User: The target is a response regulator from Pedobacter: MKPKIFILEDDESIRDLYPYILGEENYDMSTFSCAKDFKKKIREIPQMYILDVMLPDGNGLDIYKELQENPATANVPVLIMSAHEDPVYVRKQFPGVSFLAKPFDIVNLIDSVAKNIRLAGA

The starting minibinder is: MKEREKRLALRLLLMLEFLQEKNEKSPKVVRKIARLRRMVMEVIEASPEEQKAMLQKVIDDMKEVKKLVKPKDKKAAQQIIVFMEEIKERL

Predicted structure:
Amino acid sequence: MKPKIFILEDDESIRDLYPYILGEENYDMSTFSCAKDFKKKIREIPQMYILDVMLPDGNGLDIYKELQENPATANVPVLIMSAHEDPVYVRKQFPGVSFLAKPFDIVNLIDSVAKNIRLAGA
Amino acid sequence: MKEREKRLALRLLLMLEFLQEKNEKSPKVVRKIARLRRMVMEVIEASPEEQKAMLQKVIDDMKEVKKLVKPKDKKAAQQIIVFMEEIKERL
Repeated sequence: MKPKIFILEDDESIRDLYPYILGEENYDMSTFSCAKDFKKKIREIPQMYILDVMLPDGNGLDIYKELQENPATANVPVLIMSAHEDPVYVRKQFPGVSFLAKPFDIVNLIDSVAKNIRLAGA
Repeated sequence: MKEREKRLALRLLLMLEFLQEKNEKSPKVVRKIARLRRMVMEVIEASPEEQKAMLQKVIDDMKEVKKLVKPKDKKAAQQIIVFMEEIKERL
């Protein structure tokens, strides 16, 4: 079974690009355009989350905090994607969290996902 | 071309195919992307000394394609350009 990844990204063209970036042959990806739709699937637990900070109906960091507070999801790897203005804030609030600035380095994204999935599978 | 960079270039070909499909109703965009895909194949097979310059030509042409894709696809086109730049810097 391919590892399942939940991806919360509000831009349709970037959201649709993820399967080509990461490869459908490597991962089972579910994408969500807003926090509301993501929360409808909160009871499904993937092997990794990728969360955009800026969402039309909320903040991806609040979602990350909710995931950390829930024992069922607290140990699931999370990658935070944000505009460059957010890196200082994110690192202060969540030291050690995986983080990439947008527009993102695709090679770093590919490598970060592979690393987090490998670690989670241990 | 080293194995890692070759695999990245093959991934790039898939992303270009995706963008071509998203813009299938524009014959001009379809033709330009088809040409870009052929040029990337040529980069993969070229000598190391030529690869960076050839890929720069692909990048320049992709910037023109970005101007022609649907507005909602411009961010994906830009992300593809960033990826091309990343591959070039590794050559």

Where do they meet?

Advisor: Binder helices 1 and 4 cover a hydrophobic patch formed by target Ile14, Leu17, Tyr20, Ile21, Ile106 and Val107. Around it lie the target's acidic Asp11, Glu12, Asp16, Glu25, Asp105 and Asp111. All structures and outcomes here are computed predictions, not measurements.

User: What does p.Met15Asp/p.Lys75Arg/p.Ala76Asn do?

Advisor: It ranks far worse than the start, which remains our baseline. Binder Met15 normally sits against target Leu17, Tyr20, Ile21 and Ile106, where burying a charge is probably costly. The variant cannot be placed reliably, however, so its contacts are unknown and the blame is uncertain.

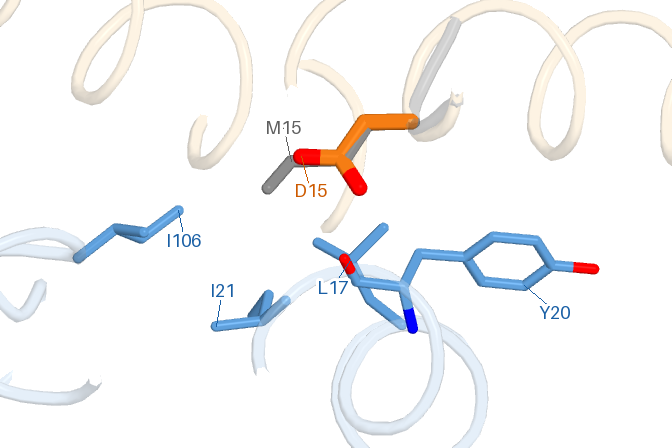
The p.Met15Asp change overlaid on the earlier pose near target Leu17, Tyr20, Ile21 and Ile106, with the old side chain gray, the new orange and target residues blue. The close-ups each come from a single predicted structure, whose polar contacts are dashed; the text counts only contacts that most of the models share.

User: And p.Lys75Val/p.Arg90Lys?

Advisor: This also ranks far worse. In binder helix 4, Val75 still touches target Ile14 but cannot replace lysine's salt bridge to Asp11, which may contribute. Binder Lys90 keeps arginine's contact with target Val107.

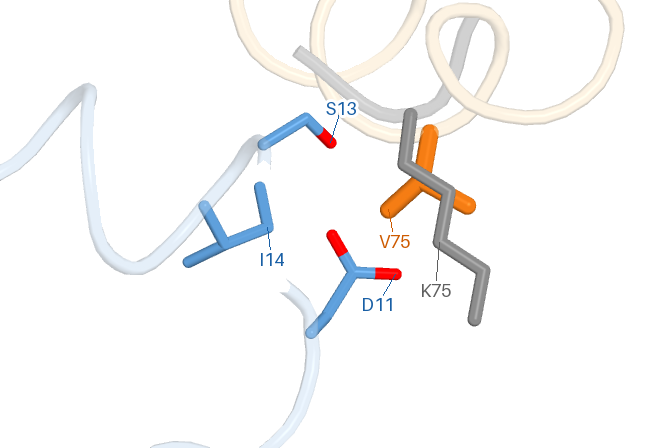
The p.Lys75Val change beside target Asp11, Ser13 and Ile14.

User: How about p.Glu21Leu/p.Phe83Trp?

Advisor: The ranking is much worse. Binder position 21 has no steady target contact either way. The larger Trp83 reaches target Ile21 as well as Ile106, but binder Met15 loses Ile106 and binder Phe18 loses target Leu17, suggesting that the bulk disturbs neighboring packing.

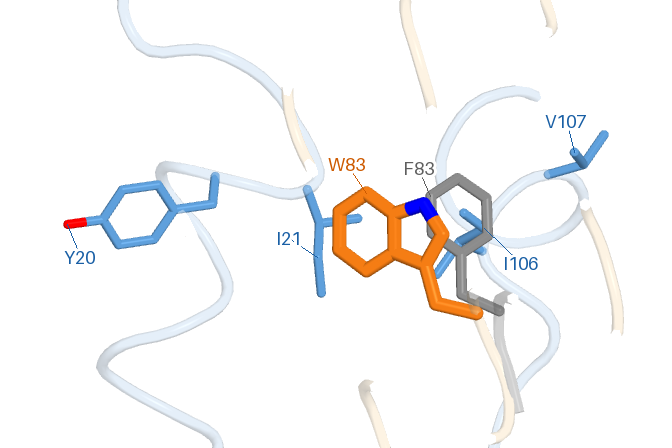
The p.Phe83Trp change near target Ile21 and Ile106.

User: What happens with p.Lys2Gly/p.Glu86Gln?

Advisor: It ranks better and becomes the baseline. Binder Glu86 puts a negative charge beside target Asp105. Neutral Gln86 hydrogen-bonds to that aspartate and keeps the bond to target Ile106's backbone. Relief of repulsion is the likely reason, although the change at position 2, in a loop without steady target contact, is not tested separately.

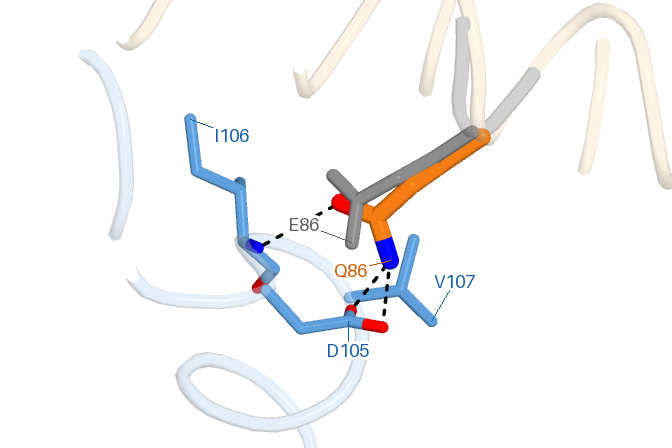
The p.Glu86Gln change beside target Asp105, Ile106 and Val107.

User: And p.Asp73Gln alone?

Advisor: It ranks about the same and is not kept. Either side chain only grazes target Ser13, so removing this charge seems to matter little, even though binder Lys22 loses a salt bridge to target Glu12.

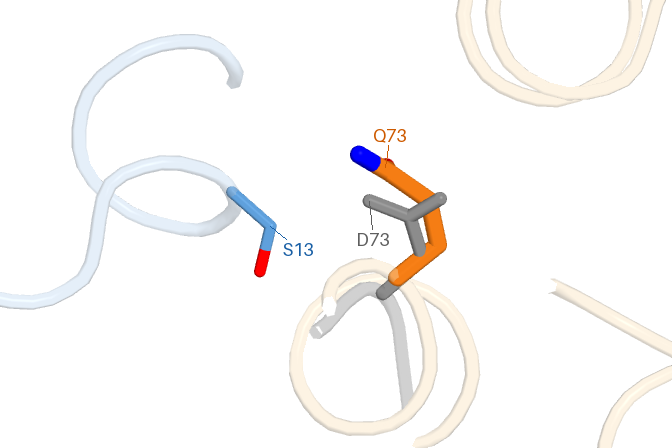
The p.Asp73Gln change near target Ser13.

User: What about p.Arg4Tyr/p.Met15Leu?

Advisor: That pair ranks far worse. In binder helix 1, Tyr4 replaces a salt bridge to target Asp111 with a hydrogen bond. Leu15 keeps target Leu17 and Ile21 and adds Tyr20, but binder Leu8 loses target Val107. Either the lost charge pair or leucine's branched shape could be responsible.

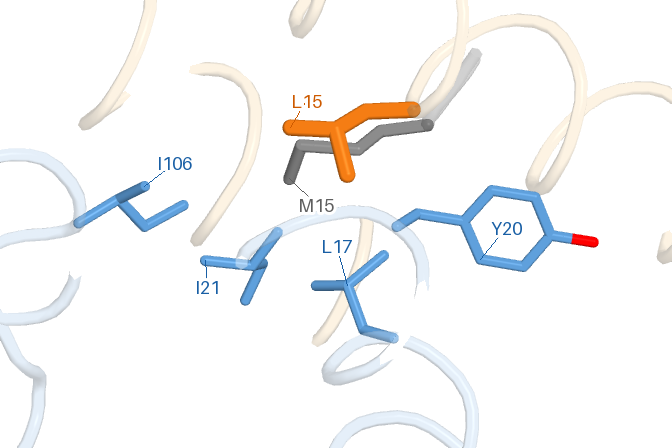
The p.Met15Leu change among target Leu17, Tyr20, Ile21 and Ile106.

User: How does p.Arg11Met/p.Val82Leu/p.Arg90Lys fare?

Advisor: Worse than the baseline. Binder Met11 lies against target Ile21 and Ile110, giving up arginine's salt bridge to Glu25 and hydrogen bond to Tyr20's backbone. Binder Leu82 gains packing with target Pro103 and Phe104, as does binder Lys90 with Val107. Extra packing evidently does not guarantee improvement.

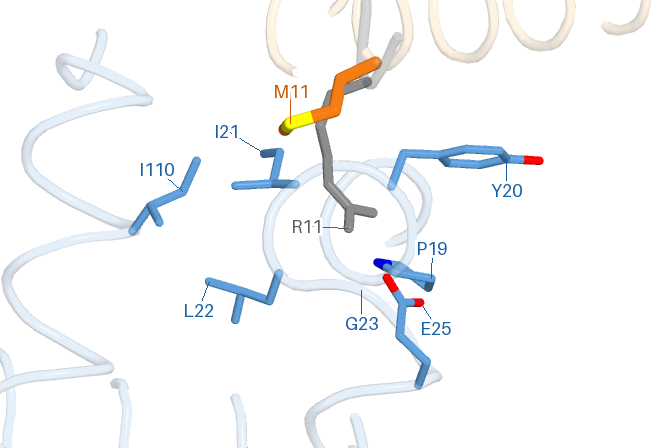
The p.Arg11Met change near target Tyr20, Ile21, Glu25 and Ile110.

User: And p.Arg11His/p.Phe18Arg?

Advisor: This ranks worse too. Binder His11 hydrogen-bonds to the target backbone at Tyr20 and Ile21 but lacks the Glu25 bridge. Binder Arg18 pairs with target Asp16 while losing phenylalanine's contact with Leu17. The new charge pair may not repay those losses.

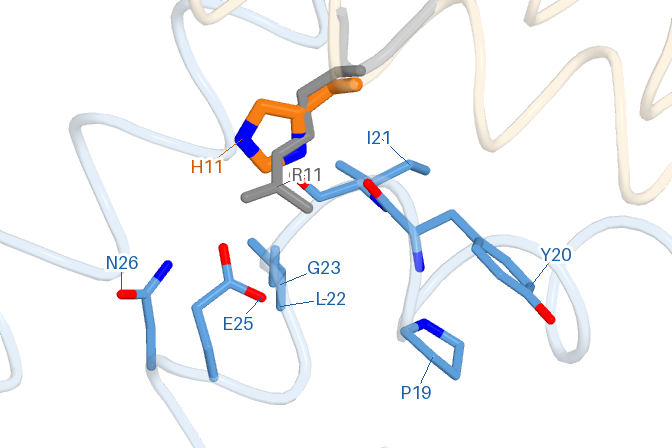
The p.Arg11His change near target Tyr20, Ile21 and Glu25.

User: What does p.Leu14Phe/p.Lys75Arg/p.Arg90Glu give?

Advisor: A far worse ranking. Binder Phe14 rests on target Tyr20, which leucine only brushes, and binder Arg75 preserves the bridge to target Asp11. Binder Glu90, like arginine, hardly reaches target Val107, but brings negative charge toward an acidic surface. Binder Ala76 also loses its backbone hydrogen bond to target Ser13. No single cause stands out.

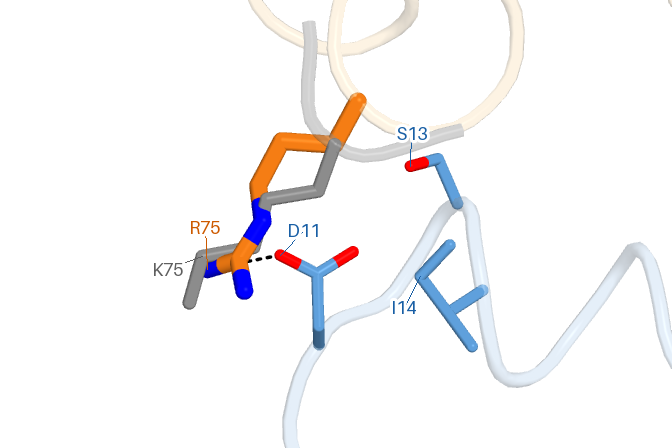
The p.Lys75Arg change beside target Asp11, Ser13 and Ile14.

User: How about p.Lys72Tyr/p.Lys75Phe?

Advisor: It ranks much worse. Binder Tyr72 trades a backbone hydrogen bond to target Ser13 for a hydrogen bond to Glu12. Binder Phe75 meets target Ile14 and Pro103 but forfeits the Asp11 bridge. Replacing two positive charges with rings plausibly suits this acidic edge poorly.

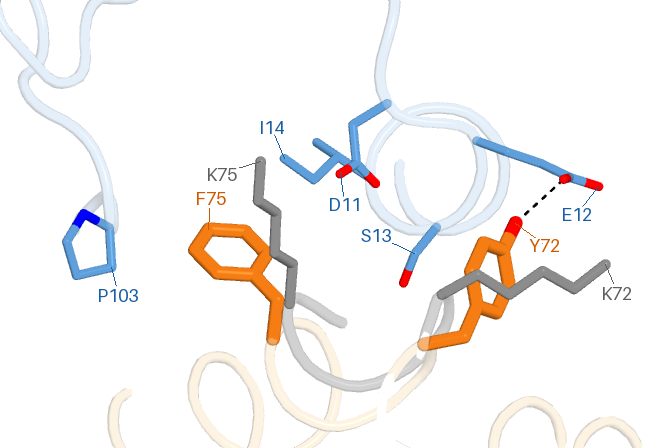
The p.Lys72Tyr/p.Lys75Phe changes near target Asp11, Glu12, Ser13, Ile14 and Pro103.

User: And p.Gln79Glu/p.Phe83Tyr?

Advisor: Far worse, with no dependable model of the complex. In the baseline, binder Gln79 nestles among target Ile14, Pro103 and Phe104 and hydrogen-bonds to Phe104's backbone, while binder Phe83 covers target Ile106. Adding a charge and a hydroxyl to these largely nonpolar surroundings may be the problem.

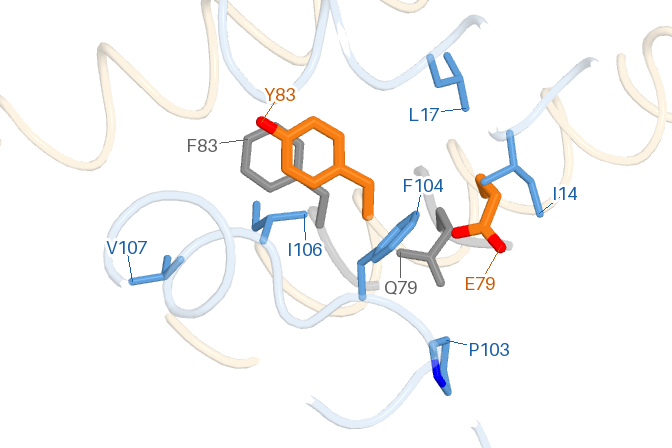
The p.Gln79Glu/p.Phe83Tyr changes with target Ile14, Pro103, Phe104 and Ile106.

User: What about p.Met15Phe/p.Phe18Leu?

Advisor: The ranking is essentially unchanged, so the baseline stays. Binder Phe15 adds target Tyr20 and Ile106 to methionine's contacts, while the smaller Leu18 keeps target Asp16 and Tyr20 but lets go of Leu17. Binder Arg11 also loses its bridge to target Glu25. Gains and losses may cancel.

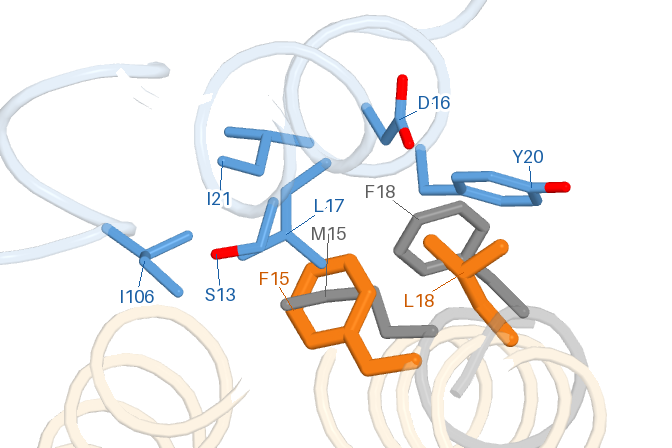
The p.Met15Phe/p.Phe18Leu changes against target Asp16, Leu17, Tyr20, Ile21 and Ile106.

User: How does p.Arg11Ile/p.Phe18Ser/p.Glu24Pro fare?

Advisor: It ranks better, and all three changes enter the baseline. Binder Ile11 gives up arginine's polar bonds and only skims target Tyr20, Ile21 and Ile110. Binder Ser18 retains Tyr20 alone, and loop position 24 still has no steady contact. Binder Leu14 and Met15 gain packing with target Tyr20 and Ile106 respectively, while binder Lys75 loses its Asp11 bridge. Smaller side chains may let helix 1 settle, but the contacts do not clearly explain the gain.

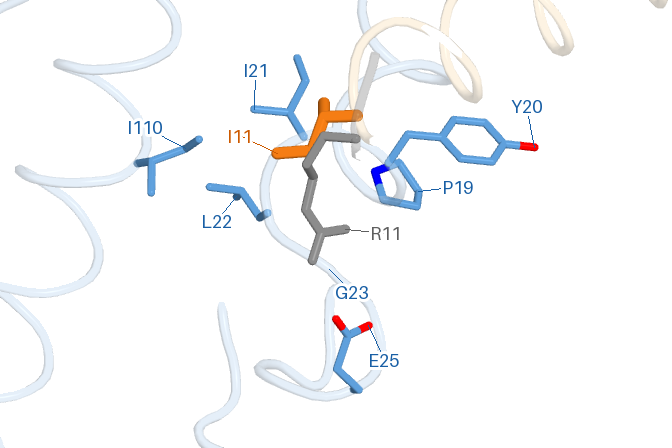
The p.Arg11Ile change near target Tyr20, Ile21, Glu25 and Ile110.

User: And p.Arg4Trp/p.Leu14Phe/p.Arg90Lys?

Advisor: This variant ranks far worse, and its placement is uncertain. Binder Trp4 cannot reproduce arginine's salt bridge to target Asp111, and Phe14 might crowd target Tyr20, where leucine already rests. The change at binder position 90, previously just brushing target Val107, preserves the charge.

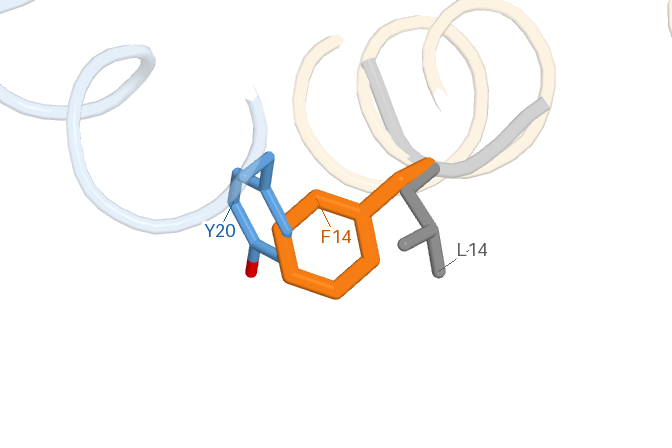
The p.Leu14Phe change overlaid on the earlier pose beside target Tyr20.

User: What happens with p.Leu8Val/p.Lys75Glu?

Advisor: It ranks much worse. The shorter binder Val8 nearly loses target Val107. Binder Glu75 gives up lysine's packing with target Asp11 and Ile14 and sets a like charge beside that aspartate. Binder Met15 also loses target Ile21 and Ile106, so both repulsion and looser packing may contribute.

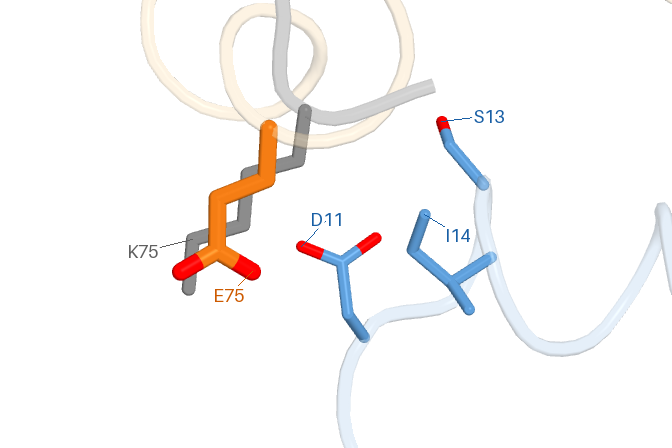
The p.Lys75Glu change beside target Asp11, Ser13 and Ile14.

User: And p.Leu14Gly alone?

Advisor: It ranks better and is carried forward. Binder position 14 gives up most of its contact with target Tyr20, while binder Lys22 regains its bridge to target Glu12 and binder Ala76 reaches target Leu17. Glycine usually destabilizes helices, but removing bulk here may allow a better overall fit. That reading agrees with both Phe14 variants ranking far worse, though they carry other changes.

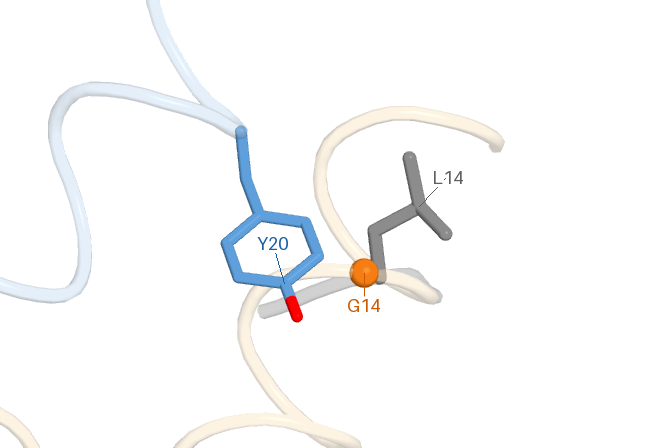
The p.Leu14Gly change beside target Tyr20.

User: What about p.Arg4Asn/p.Ser18Arg/p.Gln86Arg?

Advisor: It ranks worse and is dropped. Binder Arg18 and Arg86 gain salt bridges to target Asp16 and Asp105. However, binder Asn4 loses the bridge to target Asp111, and Arg86 lacks glutamine's hydrogen bond to target Ile106's backbone. The new charge pairs apparently fail to compensate.

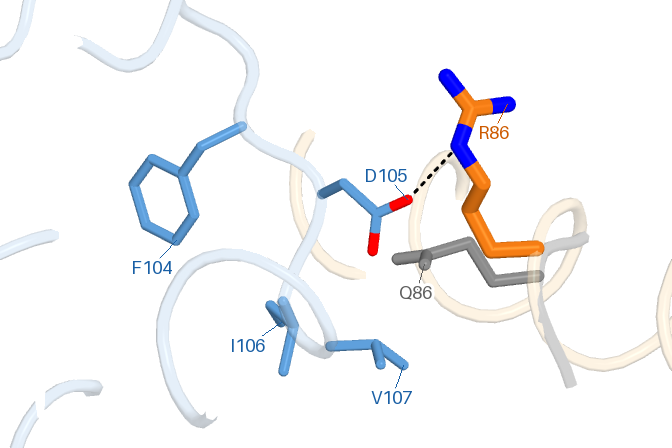
The p.Gln86Arg change near target Asp105 and Ile106.

User: Which design is best overall?

Advisor: The one carrying p.Lys2Gly/p.Arg11Ile/p.Leu14Gly/p.Phe18Ser/p.Glu24Pro/p.Glu86Gln. It ranks far better than the start, and its interface is predicted with confidence.

Its sequence is: MGEREKRLALILLGMLESLQEKNPKSPKVVRKIARLRRMVMEVIEASPEEQKAMLQKVIDDMKEVKKLVKPKDKKAAQQIIVFMEQIKERL

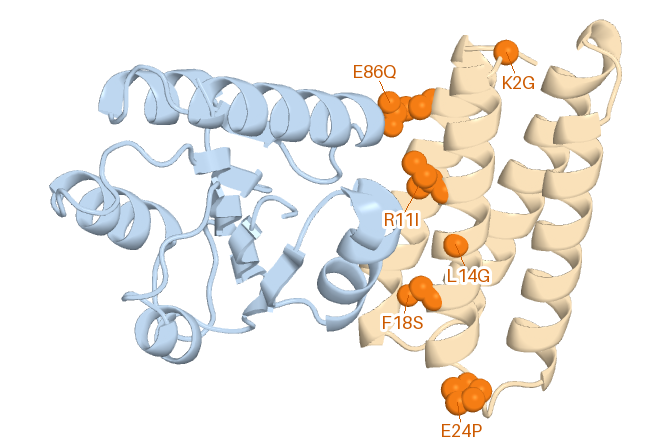
The whole final complex, with the target pale blue, the binder pale orange and side chains that differ from the start as orange spheres.

User: What does this target want from a binder?

Advisor: The predictions favor a mostly nonpolar center, with binder Leu8 on target Val107, Met15 on target Leu17, Ile21 and Ile106, Ala76 on target Leu17, and Phe83 on target Ile106. Phenylalanine is tolerated at binder position 15 when paired with Leu18. Neutral amides suit binder positions 79 and 86, where glutamines hydrogen-bond to the target backbone at Phe104 and Ile106.

Around that center, they favor positive binder residues facing target acids: Arg4 by Asp111, Lys22 by Glu12 and Asp16, Lys72 by Glu12, and Lys75 by Asp11. Every variant replacing Lys75 ranks far worse, even with arginine, and the best design lacks its salt bridge, so charge alone is unlikely to explain that preference. Near target Tyr20, they favor less bulk: glycine at binder position 14, alongside Ile11 and Ser18.

They argue against acids at binder positions 15, 75, 79 and 86, larger rings at 83, phenylalanine at 14, and removing Arg4. Most of these preferences are inferred from combined changes, and only Gly14 improves the ranking in isolation.